# Reading a Nanobody Interface on a Hemerythrin Domain

The starting design is a nanobody that sits against a helical surface of a hemerythrin domain-containing protein from Candidatus Sysuiplasma superficiale. All structures and binding effects here are computed, not measured.

Target sequence: MIVSEEKMKDEHRKMEADLRELRNRISDGGDVLGLLSELEERLKNHIYVEEEILFPSLTDEEENRIARGFEYEHAAILTLVDKIHRGISEGDMALALKKTESTLRLFSQHSRREEMTAYRSWTERTAGSGAKTERSFAGSLPKDWKCRFFRDRGA

Starting nanobody: QVQLVETGGGLVQPGGSLKLSCAASGSISDDDLMGWYRQAPGKQRELVATMMLGGLIYSEDSVKGRFTISRDNAKNTVYLQMNSLKPEDTAVYYCNAQIFDYDGGDYWGQGTQVTVSS

Structure prediction before any mutation:
Amino acid sequence: MIVSEEKMKDEHRKMEADLRELRNRISDGGDVLGLLSELEERLKNHIYVEEEILFPSLTDEEENRIARGFEYEHAAILTLVDKIHRGISEGDMALALKKTESTLRLFSQHSRREEMTAYRSWTERTAGSGAKTERSFAGSLPKDWKCRFFRDRGA
Amino acid sequence: QVQLVETGGGLVQPGGSLKLSCAASGSISDDDLMGWYRQAPGKQRELVATMMLGGLIYSEDSVKGRFTISRDNAKNTVYLQMNSLKPEDTAVYYCNAQIFDYDGGDYWGQGTQVTVSS
């Protein structure tokens, strides 16, 4: 699979749309579990591509410092998603709604910053051709997979 | 609407310590991020440390082991304990809050000068 800046931005828009739809279903009493599961899987695969394919190709010191901040934000986003799961599993739909709104806001701010900084730098480095990876955005990750922040900080 | 009030900056000798405080006057939830950035002359503002309420903490590698971020949940206040200060820590330190509620936003304090000089 070829991963390009365009595909990564499309992934951001899709996950934003899914978060808005999740918010609507939580508010209106719709079916939330299937959507949340699909969104979480897509989010984790997207983060994998960023942290394992995109960010390592950045060689500038300032870009690397910015990428480390994005890795922290990935951990924060995943923590919020876990809180959505908790709210739903406990039947606390007010909590689930609040955490979904927090996730949408953080994710949207985070993804715009990635697009303006890391993605632009990566596109220039690859001359717009993108990168090859065997990872798909809908593939399964290992059950014990963790984003870099949790792997590095949890050791 | 959130206002951030910073205190604790000043002039200190190399090897000294300072404790910065940032109190938020608005509604802050356990998901919101509060932390510290710094900007040295001629450089871009850089993240120093940040935390989510409940303990998800990030510190920049250059300050790890010397700076500790903490939070008093009852007072909506975040602290930066700065130990073993070096001349390269000289900067304006800015409090930042990222508030994710409906009327939220990205809020900054006015900044406090930290000068490490012999």

Numbering runs sequentially along each chain, with no antibody scheme. The binder's Leu33, Thr50, Leu56 and Tyr58 gather around target Tyr72. Binder Asp31 pairs with target Lys83 and Lys99, the CDR3 loop lies along target Arg105, and the binder's framework residues Glu46 and Glu60 pair with target Arg65. Each mutant is made from, and compared with, the best design so far, called the incumbent.

## 1. Leu56 to Lys

Problem: What happens when the binder's CDR2 loop takes Leu56 to Lys?

Solution: Computed binding goes down sharply. Leucine rests against target Tyr72, Ala75, Ala76, Phe149 and Phe150, whereas the mutant cannot be placed reliably. This greasy patch probably offers nothing to compensate a buried charge.

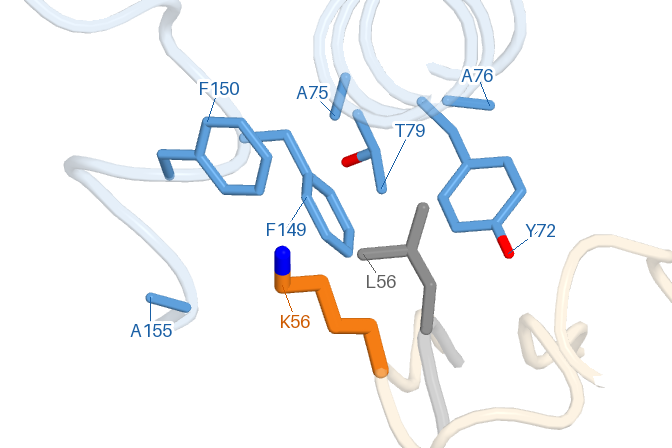
Leu56 to Lys near target Tyr72, Phe149 and Phe150, with the old side chain gray, the new one orange and target residues blue. Throughout, dashed lines are the polar contacts of just the one model drawn; the description keeps to bonds found in a majority of the models.

## 2. Met52 to Trp

Problem: How does Met52 to Trp, also in CDR2, fare?

Solution: The substitution is predicted to be harmful. Methionine touches target Ala76; tryptophan also reaches Leu80 and Leu106, but binder Glu46 loses its salt bridge to target Arg65. The bulky ring may shift how the nanobody sits.

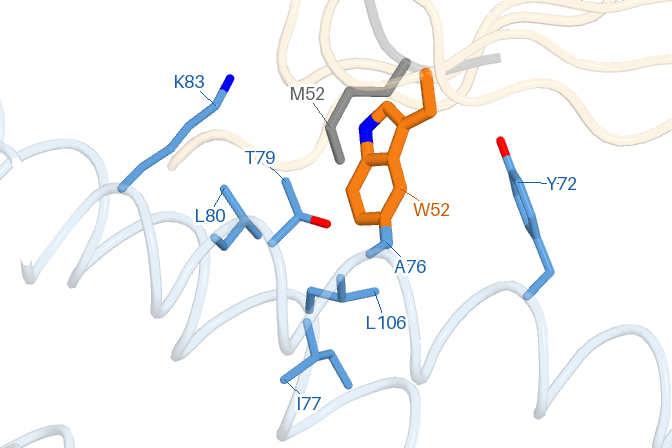
Met52 to Trp beside target Ala76, Leu80 and Leu106.

## 3. Ser29 to Thr and Phe100 to Tyr

Problem: What follows from pairing Ser29 to Thr in CDR1 with Phe100 to Tyr in CDR3?

Solution: The modelled interface deteriorates. Threonine, like serine, only grazes target Lys98. Tyrosine keeps phenylalanine's packing against target Ser102, Arg105 and Leu106 and adds backbone hydrogen bonding with Ser102. These contacts do not explain the decline, and neither substitution can be singled out.

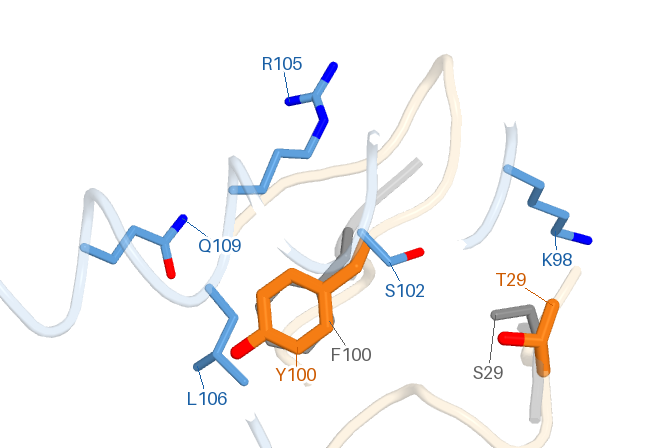
Phe100 to Tyr and Ser29 to Thr with target Lys98, Ser102, Arg105 and Leu106.

## 4. Asp101 to Pro

Problem: What does Asp101 to Pro do in CDR3?

Solution: It is predicted to be very harmful. Asp101 has a backbone hydrogen bond with target Arg105, and the mutant yields no trustworthy complex. Proline lacks an amide hydrogen and restricts the backbone, so it may distort the loop.

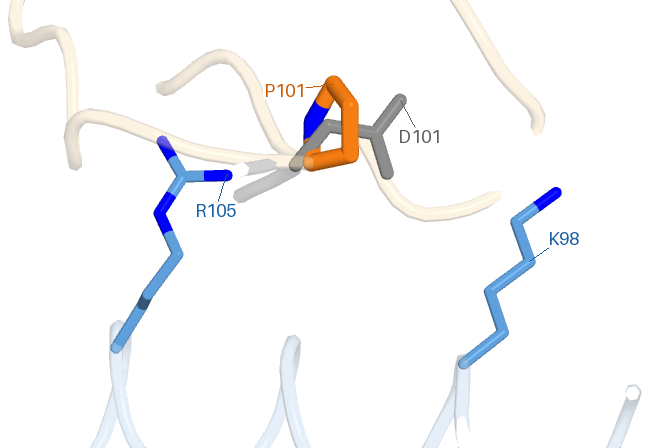
Asp101 to Pro near target Lys98 and Arg105.

## 5. Leu56 to Met

Problem: How does the design respond to Leu56 to Met in CDR2?

Solution: Computed binding goes down. Methionine keeps most of leucine's contacts, including the backbone hydrogen bond with target Tyr72, but loses target Phe150. A new hydrogen bond from binder Gln98 to target Arg113 does not rescue it. Branched leucine may fill the patch more snugly.

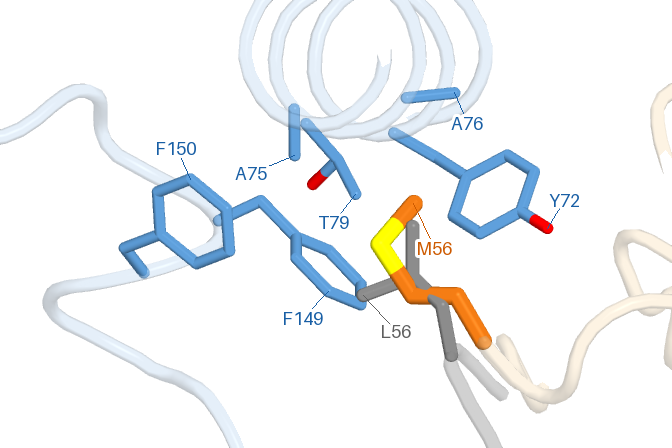
Leu56 to Met among target Tyr72, Ala76, Phe149 and Phe150.

## 6. Leu56 to Met and Tyr102 to His

Problem: What if Leu56 to Met comes with Tyr102 to His in CDR3?

Solution: The pair is predicted to be harmless but no better, so the starting design remains the incumbent. Here methionine retains all of leucine's contacts, target Phe150 included. Histidine merely brushes target Arg105, with which tyrosine had a backbone hydrogen bond. Histidine seems to offset methionine's cost, though its own contacts do not show how.

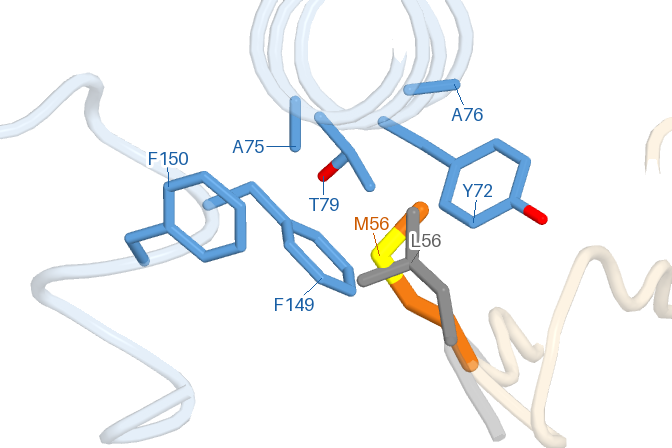
Leu56 to Met with target Tyr72, Ala75, Phe149 and Phe150.

## 7. Ser29 to Arg

Problem: What is the effect of Ser29 to Arg in CDR1?

Solution: This mutant's modelled interface deteriorates. Either residue makes only glancing contact with target Lys98, so no lost interaction accounts for the result. Positive charge may be unwelcome so near the target's lysines.

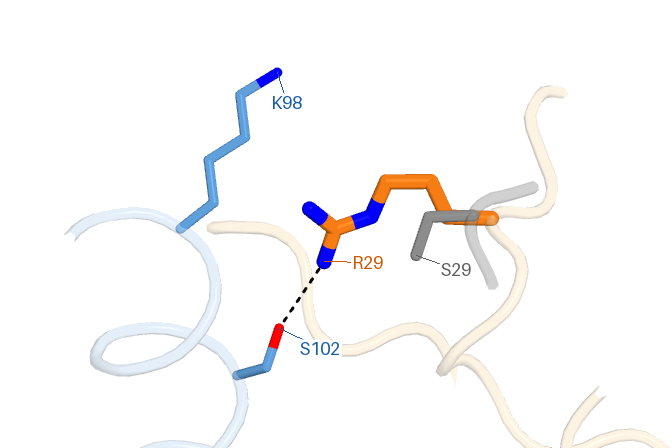
Ser29 to Arg beside target Lys98 and Ser102.

## 8. Tyr58 to Glu

Problem: How does Tyr58 to Glu in CDR2 turn out?

Solution: Computed binding drops steeply. Tyrosine lies against target Tyr72 and Phe149, and with glutamate no dependable binding arrangement emerges. A charged carboxylate is probably a poor replacement for a ring among aromatic neighbours.

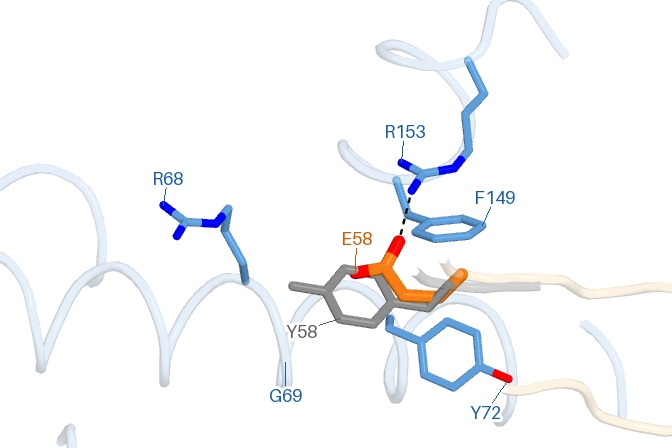
Tyr58 to Glu near target Arg68, Tyr72, Phe149 and Arg153.

## 9. Asp30 to Phe and Asp101 to Glu

Problem: What results from Asp30 to Phe in CDR1 together with Asp101 to Glu in CDR3?

Solution: The combination is predicted to be severely harmful. In the incumbent, Asp30 has no lasting target contact, while Asp101 has its backbone hydrogen bond with target Arg105. The mutant's position on the target is uncertain. Either substitution might disturb its loop, but their effects cannot be separated.

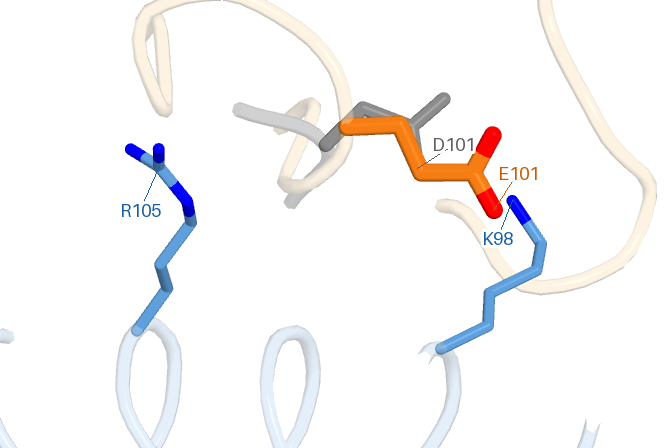
Asp101 to Glu near target Lys98 and Arg105, with the mutant laid onto the earlier design's pose.

## 10. Tyr58 to Ser

Problem: What does Tyr58 to Ser, a small neutral replacement in CDR2, bring?

Solution: The modelled interface deteriorates greatly. The ring that met target Tyr72 and Phe149 is gone, and again the nanobody cannot be positioned with confidence. Since serine and glutamate both fare badly, lost aromatic packing is a likelier cause than charge alone.

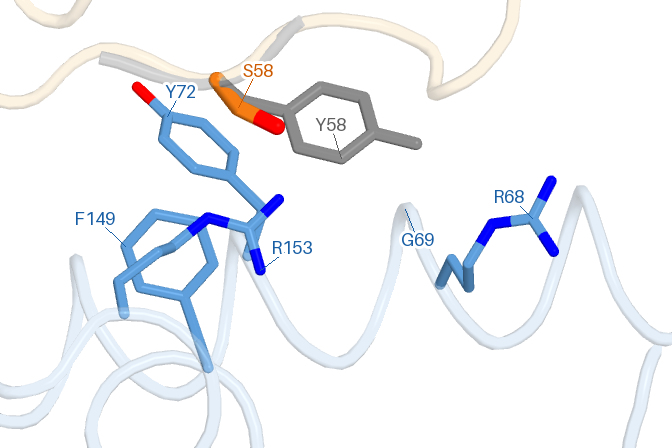
Tyr58 to Ser beside target Arg68, Tyr72 and Phe149.

## 11. Thr50 to Ile and Tyr102 to Gly

Problem: How does Thr50 to Ile in CDR2 fare alongside Tyr102 to Gly in CDR3?

Solution: Computed binding goes up, and this mutant becomes the incumbent. Isoleucine touches target Tyr72 as threonine did. Glycine keeps the backbone hydrogen bond with target Arg105, although binder Asp101 loses its own. A more hydrophobic residue may suit the Tyr72 ring, or glycine may ease the loop, but neither substitution is tested alone.

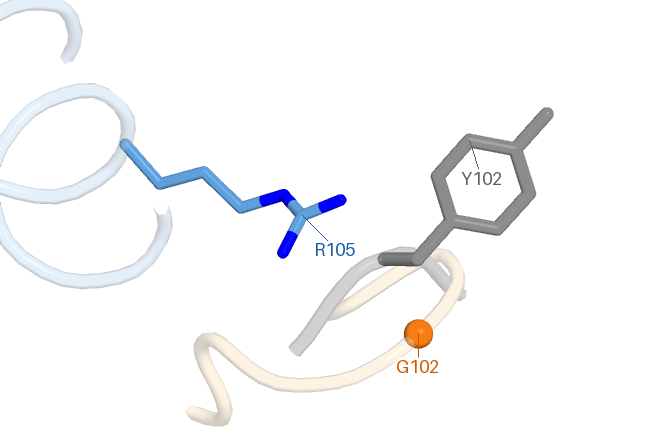
Tyr102 to Gly next to target Arg105.

## 12. Asp31 to Ser

Problem: With Ile50 and Gly102 in the binder, what does Asp31 to Ser do in CDR1?

Solution: It is predicted to be strongly harmful. Aspartate packs against target Leu80 and Lys99 and forms salt bridges with Lys83 and Lys99; serine offers just a hydrogen bond to Lys99. Binder Asp101 also trades a salt bridge with target Lys98 for a hydrogen bond to target Ser102, and binder Glu46 loses target Arg65. These lysines appear to need a negative partner.

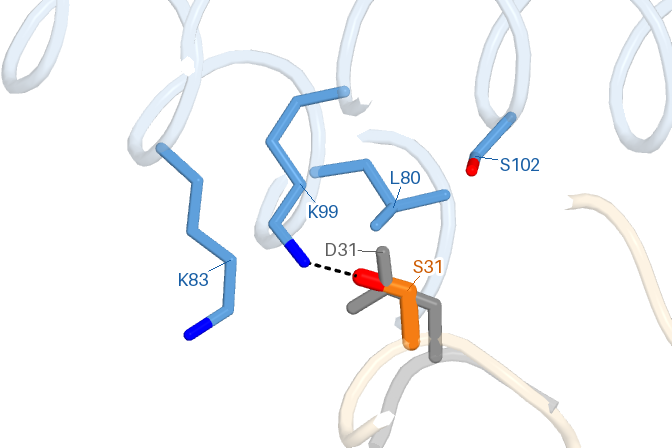
Asp31 to Ser among target Leu80, Lys83, Lys99 and Ser102.

## 13. Ile50 to Tyr and Gly102 to Glu

Problem: What happens with Ile50 to Tyr in CDR2 plus Gly102 to Glu in CDR3?

Solution: Together they send computed binding down. Tyrosine still contacts target Tyr72, but glutamate only skims target Arg105, losing glycine's backbone hydrogen bond. Opposite charges evidently do not guarantee a salt bridge. The lost bond or the larger ring could be responsible.

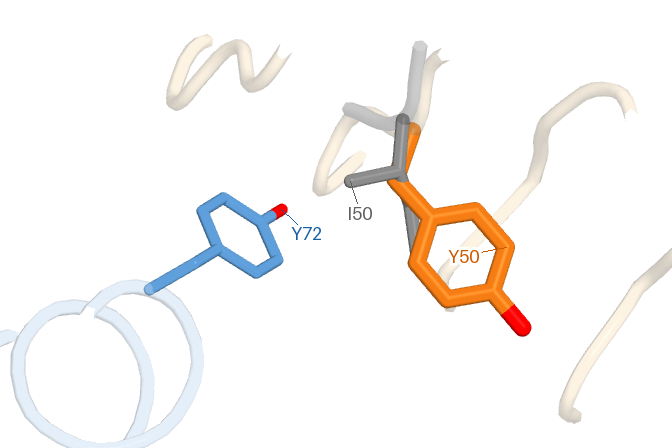
Ile50 to Tyr against target Tyr72.

## 14. Asp31 to Glu

Problem: What is the effect of Asp31 to Glu in CDR1?

Solution: The modelled interface deteriorates, though less than with serine. Glutamate keeps the packing against target Leu80 and Lys99 and the Lys99 salt bridge. It also reaches target Ser102, but no longer pairs with Lys83. Charge seems to matter most here, with aspartate's shorter reach fitting better.

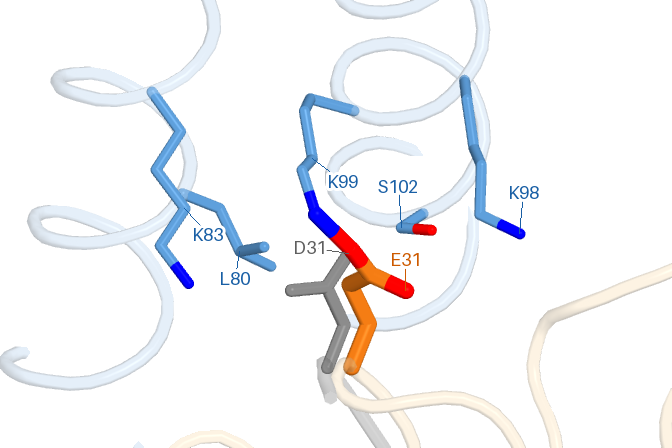
Asp31 to Glu with target Leu80, Lys83, Lys99 and Ser102.

## 15. Leu33 to Arg

Problem: How does the design respond to Leu33 to Arg in CDR1?

Solution: The substitution is predicted to be helpful and joins the incumbent. Leucine's packing against target Tyr72 gives way to a salt bridge with target Glu73. Unlike lysine at binder position 56, this charge has an evident partner, which probably explains the gain.

Neighbouring contacts shift too. Binder Leu53 now meets target Ala76 and Thr79, and binder Met52 swaps a backbone hydrogen bond with target Tyr72 for packing. Binder Asp31 loses target Leu80, and binder Glu46 loses target Arg65.

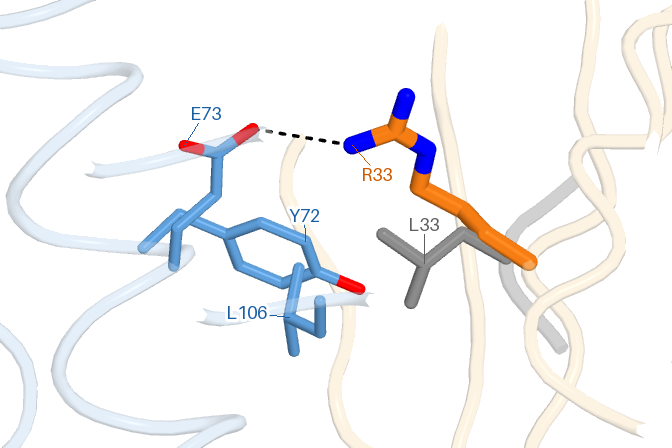
Leu33 to Arg near target Tyr72, Glu73 and Leu106.

## 16. Gly55 to Asn

Problem: What follows from Gly55 to Asn in CDR2?

Solution: The modelled interface improves, making this mutant the incumbent. Neither residue stays in touch with the target, yet binder Met52 regains its backbone hydrogen bond with target Tyr72, and binder Leu53 reaches target Lys83. The effect is probably indirect, perhaps through the shape of the CDR2 turn.

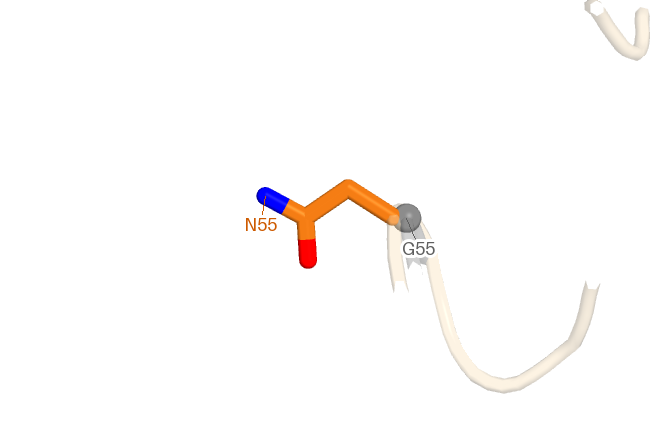
Gly55 to Asn, with no target residue close enough to be drawn.

## What this target wants from a binder

The best design carries Leu33 to Arg, Thr50 to Ile, Gly55 to Asn and Tyr102 to Gly. Its computed binding is far better than the starting design's, and its interface is modelled with confidence.

Final nanobody: QVQLVETGGGLVQPGGSLKLSCAASGSISDDDRMGWYRQAPGKQRELVAIMMLGNLIYSEDSVKGRFTISRDNAKNTVYLQMNSLKPEDTAVYYCNAQIFDGDGGDYWGQGTQVTVSS

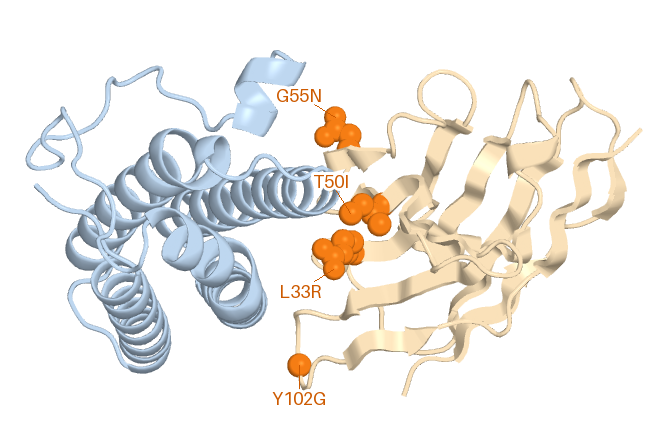
The whole final complex, with the target pale blue, the binder pale orange and side chains that differ from the start as orange spheres.

The predictions favor a hydrophobic core around target Tyr72, Ala76, Phe149 and Phe150. The binder supplies leucine at position 56 and an aromatic ring at 58, supported by Ile50, Met52 and Leu53. Around that core they favor matched charges: binder Asp31 for target Lys99 and binder Arg33 for target Glu73. In the final model, binder Glu60 and Asp101 also pair with target Arg65 and Lys98, respectively. In CDR3, Phe100 supplies packing, while Gly102 hydrogen-bonds to target Arg105 without needing a side chain. Binder Asn55 appears to help from outside the contact surface.

The predictions argue against lysine at binder position 56, removing the ring at 58, neutralizing or lengthening Asp31, proline at 101, tryptophan at 52 and arginine at 29. Extra contacts alone do not ensure better computed binding.